Editing a nanobody against a TfoX N-terminal domain-containing protein

The target, a TfoX N-terminal domain-containing protein from Comamonadaceae: MPARPLSDEALQLAAAVRDALAHRGDVEERTLFGCLAFMVDGKLCLGVKGDELLVRLPPQRHAEFQERQGAREMSPTGKMPGYFWVEPDGYATRTQWEAWLHEALAFNPLARATPARRQRPGARDAEV

The starting nanobody, numbered sequentially along its chain: QVQLVETGGGSVQAGDSLTLSCAASERISSFYAMGWYRQVPGKEREPVAALAVLTNSGNYADSVEGRFTISRDNAKNTMYLRMSSLKPEDTAVYYCAADYSIRSNGEYFYWGQGTQVTVSS

This is the structural model for those sequences.
Amino acid sequence: MPARPLSDEALQLAAAVRDALAHRGDVEERTLFGCLAFMVDGKLCLGVKGDELLVRLPPQRHAEFQERQGAREMSPTGKMPGYFWVEPDGYATRTQWEAWLHEALAFNPLARATPARRQRPGARDAEV
Amino acid sequence: QVQLVETGGGSVQAGDSLTLSCAASERISSFYAMGWYRQVPGKEREPVAALAVLTNSGNYADSVEGRFTISRDNAKNTMYLRMSSLKPEDTAVYYCAADYSIRSNGEYFYWGQGTQVTVSS
């Protein structure tokens, strides 16, 4: 079955992410977690679903990010620490937008790659 | 062109502390992120610590969490890695690196020359 077309909001947000990552030569776009994912150095960094931004952030600071305006954890069961959806109110200003980008890009080198041939965790805990 | 120069490496014993410095030719605020990597001969360079520049937030590999601290001094255009409770497994060449946010001339990641850290048992 063909994938559904992205909404206008998703296309605009994806264009903004592409512009922010334009200085990188190691960006790949693919579908993950039901969203358009931006892989940086082979690891999930940012994503787009509708008008929400997916950010991959340090799990050790999960509680801190949970308190940011417009952010909500991706997994309500707490099984995906560091993964957040950010609503438009959370990235509306240039300062907000840049803060999310800086945090995601700084974490990306430390992020664990999704294992291609290793056993995945047995639970399906990721949210759409 | 961005230049990064590491200093502060040396030989110490297990349990000792060292602080590495990375002097940048550009203002620290001109980068998205900065960080420290290390490399043992015959192995790939691995990330150790990263700093989100705008938010001044430090993040660490599991192997160094609680022992290493990344920080910066904007007036000196210098990033630091304070390494405590050093172990022989921390022996490596340490490199600072930066993701330049203003512009790239085909280079989107810059590296220093490296500084050797040797930790004896």

Nothing here was measured in a lab: every structure and every outcome came from computer prediction.

Trial 1 changed F to D at position 31 and Y to N at position 32, both in CDR1, and V to I at position 53 in CDR2. Together they were predicted to weaken binding sharply. The binder's F31 and V53 had only grazed the target's H102, but Y32 had rested against H23, H102 and L105, with a backbone hydrogen bond to H102. The variant could not be placed reliably on the target. Losing the aromatic ring at 32 was a plausible cause, though the edits could not be separated, and the starting sequence remained the working design.

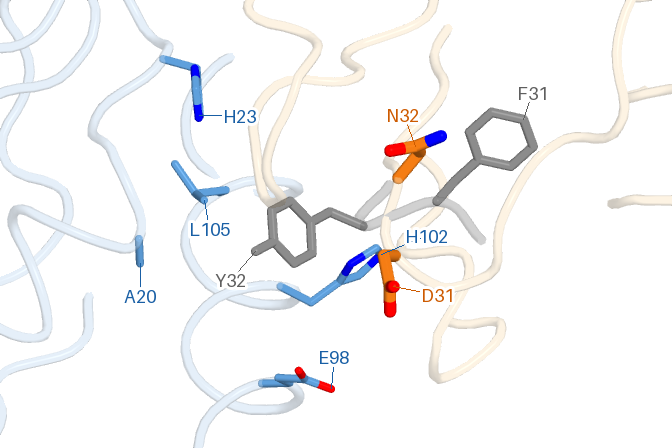
Y to N at 32 and F to D at 31 near the target's H23, H102 and L105, with old side chains in gray, new ones in orange and target residues in blue. Dashes in these pictures mark polar contacts in a single prediction; only those that persist from model to model count as bonds in the text.

Trial 2 changed A to P at position 50 in CDR2. Afterward, predicted affinity was much lower. The alanine had brushed the target's A106 and L110. Proline settled against L110, but the binder's N59 lost touch with the target's P58. That small exchange hardly explained so large a drop. Proline restricts the backbone and lacks an amide hydrogen, so it may have disturbed the strand leading into the loop.

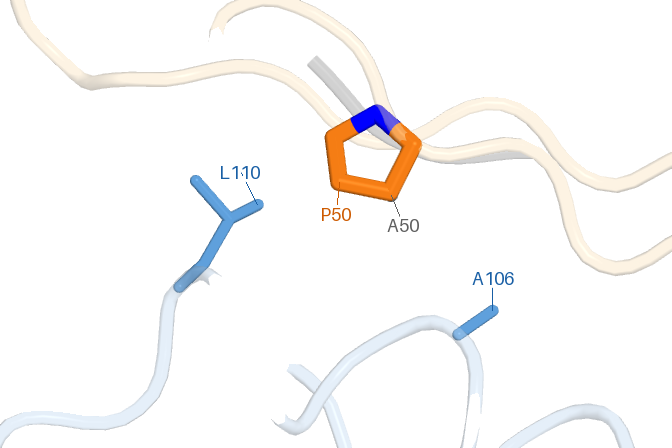
A to P at 50, beside the target's A106 and L110.

Trial 3 changed D to Y at position 99 in CDR3, and the computed effect on binding was unfavorable. The aspartate had formed a hydrogen bond with the target's H23 and a salt bridge with R24. Tyrosine gave up both and lay against the target's P109 instead. The binder's Y32 also lost contact with H23, while its Y108 gained a hydrogen bond to D26. A neutral ring was apparently a poor substitute for a negative charge beside arginine.

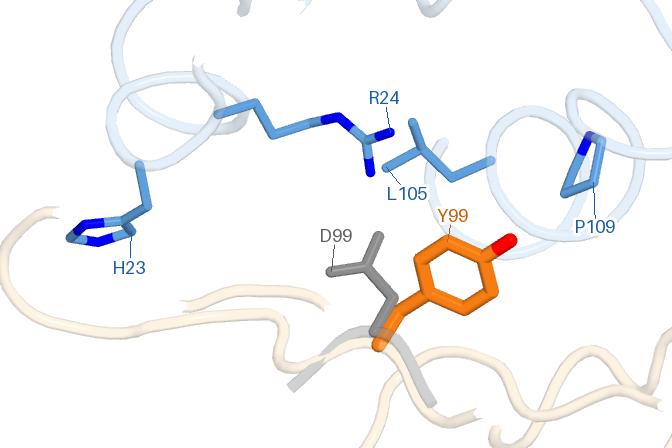
D to Y at 99, with the target's H23, R24, L105 and P109.

Trial 4 changed A to N at position 52 in CDR2 and Y to I at position 100 in CDR3. The pair was predicted to cut affinity severely. The binder's A52 had sat against H102 and E103 on a target helix, whereas Y100 had only skimmed H23. No dependable model of the complex emerged. Asparagine may have crowded a spot suited to a methyl group, but neither edit was tested alone.

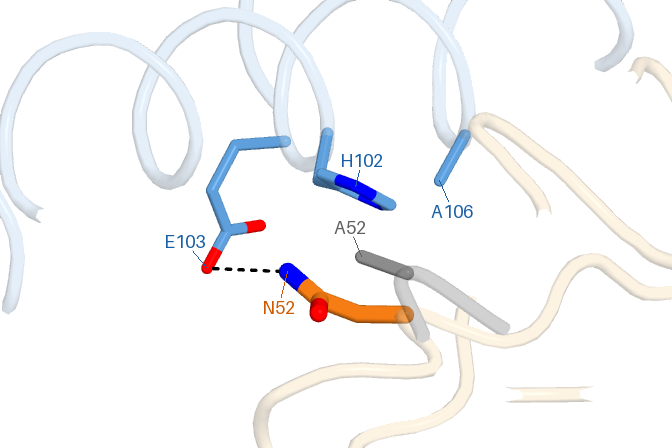
A to N at 52, next to the target's H102, E103 and A106.

Trial 5 changed S to N at position 30 and Y to V at position 32 in CDR1, plus D to L at position 99 in CDR3. With these edits, modelled affinity fell. Position 30 had no lasting contact in either form. Valine kept only the target's H102 among the tyrosine's partners, and leucine replaced the aspartate's polar bonds with faint contact at R24 and L105. The binder's L54 also lost its backbone hydrogen bond to H102. Its I102 newly reached the target's A20, H23 and L105, but that seemingly did not make up for the losses.

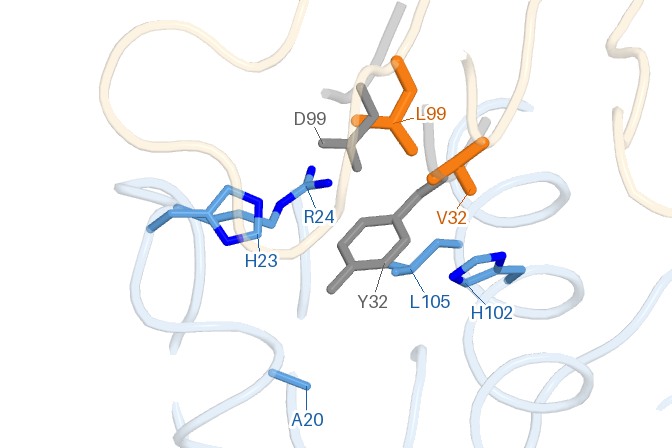
Y to V at 32 and D to L at 99, among the target's A20, H23, R24, H102 and L105.

Trial 6 changed F to A at position 31 and A to Y at position 33 in CDR1, and F to L at position 109 in CDR3. The predicted effect on binding was strongly favorable, and all three edits entered the working design. The binder's A33 had reached only the target's A106, while tyrosine spread across L105, A106 and P109, a nonpolar patch well suited to a broad ring. Position 31 still just grazed H102, and position 109 lost a faint contact with R24. Elsewhere, the binder's Y32 gained a hydrogen bond to the backbone of the target's A20, D99 drew against H23, and Y108 bonded to D26. Y33 offered the most obvious explanation, although the gain belonged to the set.

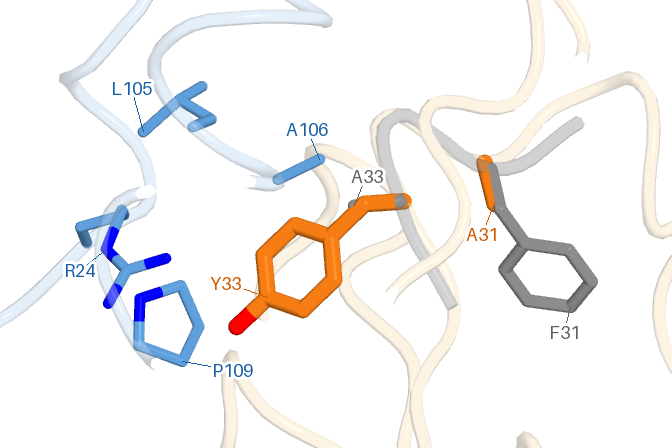
A to Y at 33 and F to A at 31, with the target's R24, L105, A106 and P109.

Trial 7 changed A to R at position 50, L to D at position 51 and T to S at position 55, all in CDR2. The combination was predicted to compromise affinity badly, and the working design stayed as it was. The binder's A50 had lain against the target's A106, which L51 only brushed. T55 had contacted A99 and E103 and hydrogen-bonded to the latter. The variant's placement was too uncertain to read new contacts. Two charges introduced near a nonpolar patch could have been costly, as could losing threonine's methyl group.

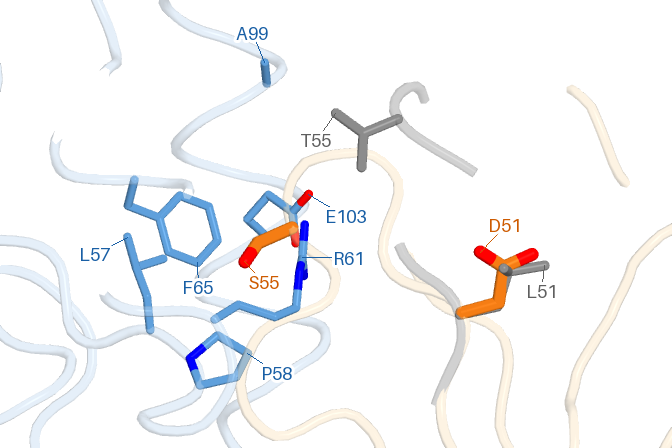
T to S at 55 and L to D at 51, laid onto the earlier design's pose near the target's P58, R61, A99 and E103.

Trial 8 changed G to A at position 58 in CDR2. Afterward, predicted affinity was about the same, and the edit was not kept. Neither residue engaged the target consistently. The binder's A50 lost contact with the target's A106, and Y108 lost its hydrogen bond to D26, which suggested that those interactions mattered little.

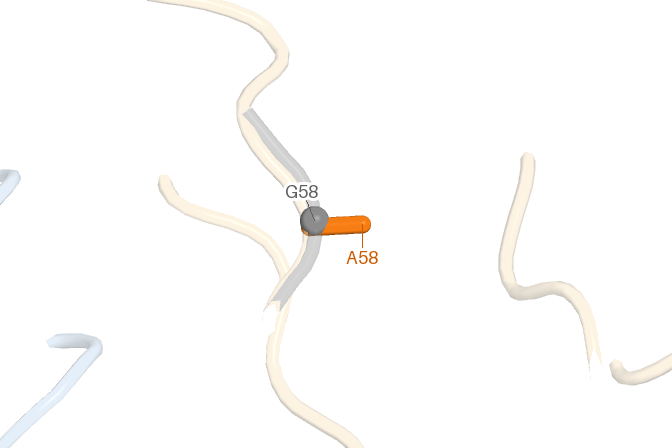
G to A at 58, with no target residue close enough to draw.

Trial 9 changed Y to N at position 32 in CDR1, this time alone, and the computed effect on binding was unfavorable. The tyrosine had bonded to the backbone of the target's A20 and nestled among H23, L101, H102 and L105. Asparagine hydrogen-bonded to H102 and still met L105, but no longer reached the others. The binder's L54 again lost its backbone bond to H102, while its R103 gained a bond to the backbone of A22. The site appeared to need a ring large enough to span these residues, with a hydroxyl at its tip.

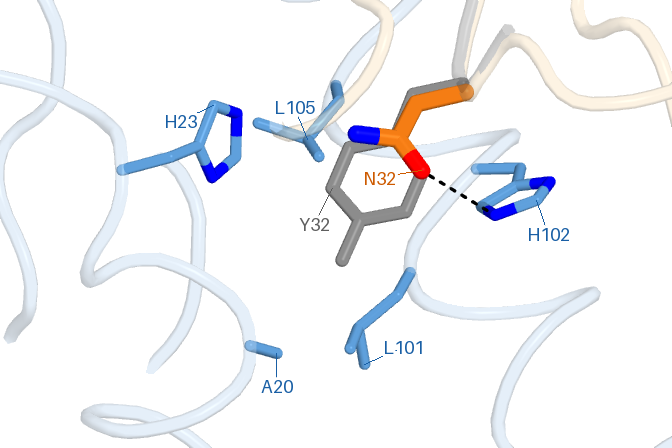
Y to N at 32, surrounded by the target's A20, H23, L101, H102 and L105.

Trial 10 changed Y to L at position 100 in CDR3. The edit was predicted to boost affinity and joined the working design. Neither side chain had a persistent contact with the target, and the only interactions lost were those that had also disappeared in trial 8. The contacts did not explain the gain, which may have come from the loop's own shape.

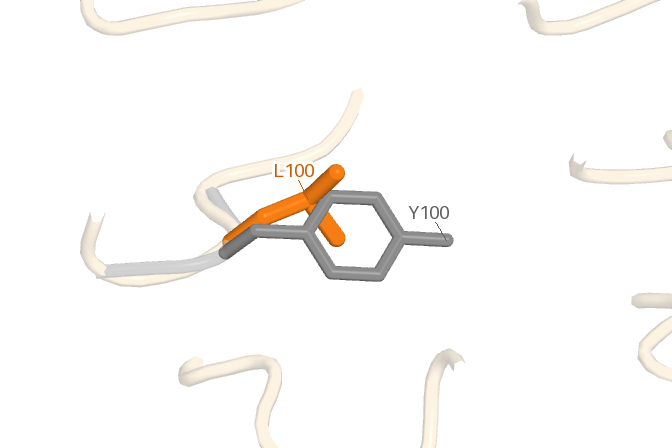
Y to L at 100, with no target residue within drawing range.

Trial 11 changed T to S at position 55 in CDR2, and R to L at position 103 and Y to L at position 108 in CDR3. After these edits, expected affinity was far lower. The binder's T55 had held the target's A99 and E103. Its R103 had leaned on H23 and bonded to the backbone of R24, and Y108 had covered the target loop from H23 to D26. The variant found no trustworthy position on the target. Leucine offers neither arginine's hydrogen bonds nor tyrosine's flat face, so the hold on that loop may have failed, though the serine could also have contributed.

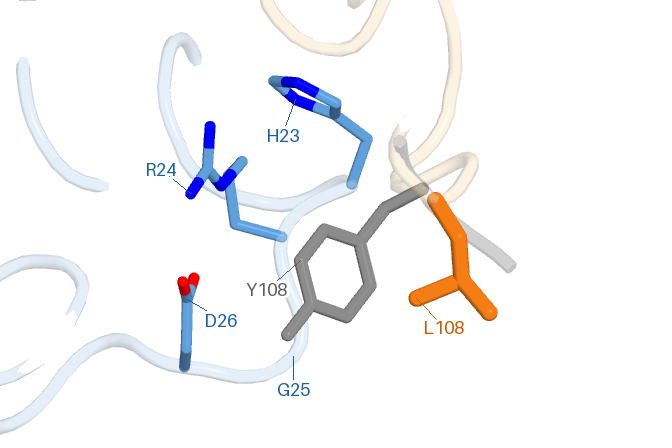
Y to L at 108, laid onto the earlier design's pose beside the target's H23, R24, G25 and D26.

Trial 12 changed L to F at position 100 and S to K at position 101, both in CDR3. The predicted effect on binding was favorable, and both were carried forward. Position 100 still made no regular contact. The serine had only skimmed the target's H23, whereas the long, positively charged lysine formed a salt bridge with E98. That pairing was a likely source of the gain, but trial 10 had shown that position 100 could matter without engaging the target.

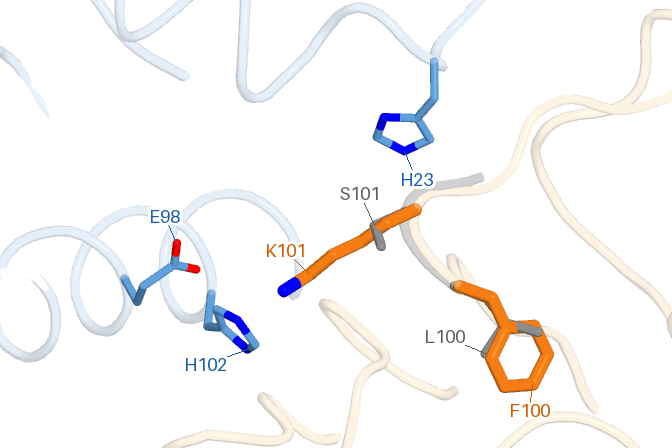
S to K at 101 and L to F at 100, with the target's H23, E98 and H102.

Trial 13 changed Y to G at position 32 in CDR1, N to Y at position 59 in CDR2 and R to Y at position 103 in CDR3. Together they were predicted to reduce affinity greatly. Glycine kept just a faint contact with the target's H102, and the binder's Y103 only brushed H23 and G25, without arginine's bond to the R24 backbone. N59 had met the target's P58 and bonded to R61. Its replacement reached further, adding E103, A106 and F107 and bonding to E103 instead. However, the binder's Y33, S57 and Y108 lost their holds on L105, R61 and H23, respectively. One larger footprint apparently could not offset losses across the interface.

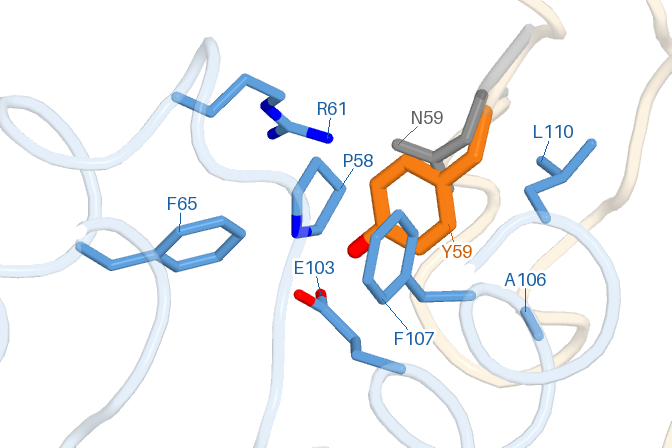
N to Y at 59, among the target's P58, R61, E103, A106 and F107.

Trial 14 changed I to W at position 102 in CDR3. Computed affinity was essentially unchanged, and the isoleucine stayed. Both side chains only grazed the target's H23, so the extra bulk found little to cover. The binder's K101 gained a hydrogen bond to the target's H102, without evident benefit.

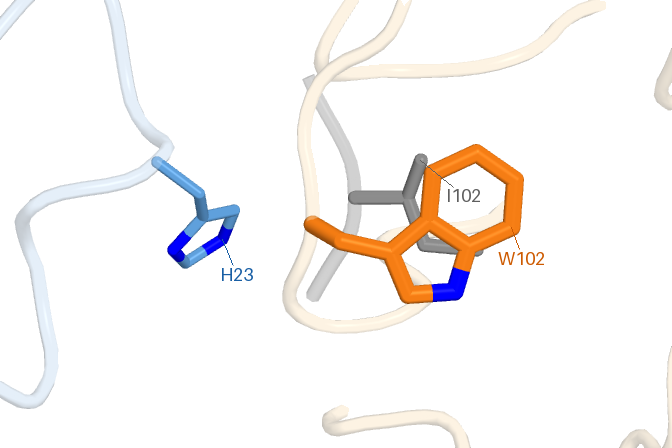
I to W at 102, near the target's H23.

Trial 15 changed I to V at position 102 and L to R at position 109, both in CDR3, and the modelled effect on binding was strongly unfavorable. Valine lost the slight contact with the target's H23. The binder's L109 by now rested against the target's R24, and arginine put a second positive charge there. The binder's Y32, Y33 and A52 also lost interactions with A20, L105 and H102, respectively, while A50 gained L110. Charge repulsion was the likeliest cause, though it was not isolated.

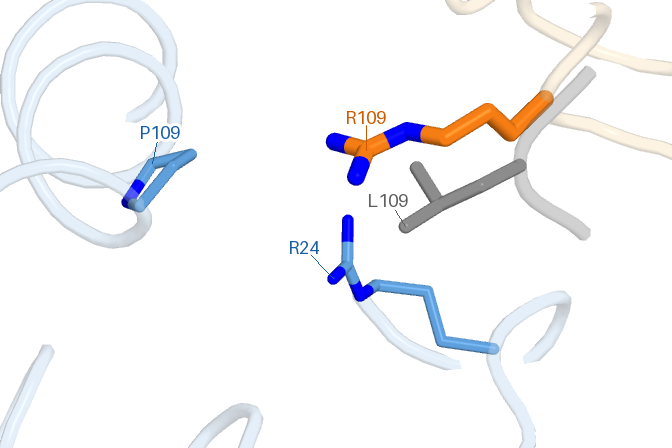
L to R at 109, with the target's R24 and P109.

Trial 16 changed L to G at position 54 in CDR2. The edit was predicted to leave affinity about the same and was not adopted. Leucine had lain against the target's E98, A99 and H102. Glycine gave up that packing but preserved the backbone hydrogen bond to H102, suggesting that the main chain mattered more here than the side chain.

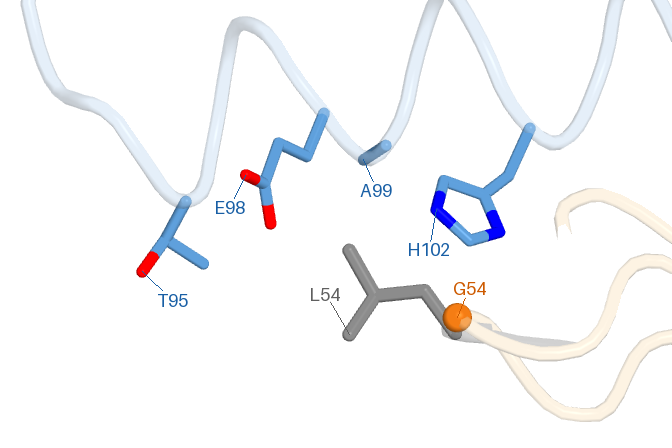
L to G at 54, beside the target's T95, E98, A99 and H102.

The best design overall was the one from trial 12: QVQLVETGGGSVQAGDSLTLSCAASERISSAYYMGWYRQVPGKEREPVAALAVLTNSGNYADSVEGRFTISRDNAKNTMYLRMSSLKPEDTAVYYCAADFKIRSNGEYLYWGQGTQVTVSS

It carried A31, Y33, F100, K101 and L109. Its interface was modelled with confidence, and it was predicted to bind far better than the starting nanobody.

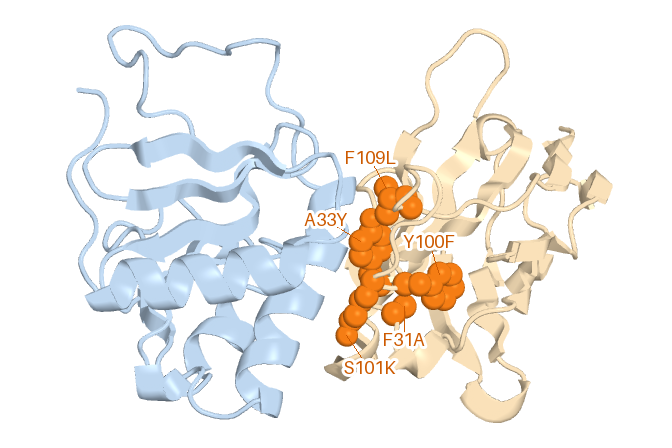
The whole final complex, with the target in pale blue, the binder in pale orange and the side chains that differ from the start as orange spheres.

The predictions favored a binder that held both the target's helical face from E98 to L110 and its loop from H23 to D26. Tyrosine at binder position 32 linked these regions, and every variant that replaced it fared worse. Tyrosine at 33, covering L105, A106 and P109, came with the largest gain. Complementary charges also looked valuable, with aspartate at 99 facing the target's R24 and lysine at 101 facing E98. The binder's R103 and Y108 lined the target loop, while A52, T55, S57 and N59 gathered around the target's H102, E103, R61 and P58, although none of these was tested alone. Leucine at 100, or phenylalanine there alongside K101, was preferred to tyrosine for reasons the contacts did not reveal.

The predictions argued against shrinking position 32, removing the charge at 99 or putting proline at 50. On the weaker evidence of combined edits, they also disfavored charges at 50 and 51, a larger residue at 52 and a positive side chain at 109 beside the target's R24. Glycine at 54, alanine at 58 and tryptophan at 102 were tolerated but brought no predicted advantage.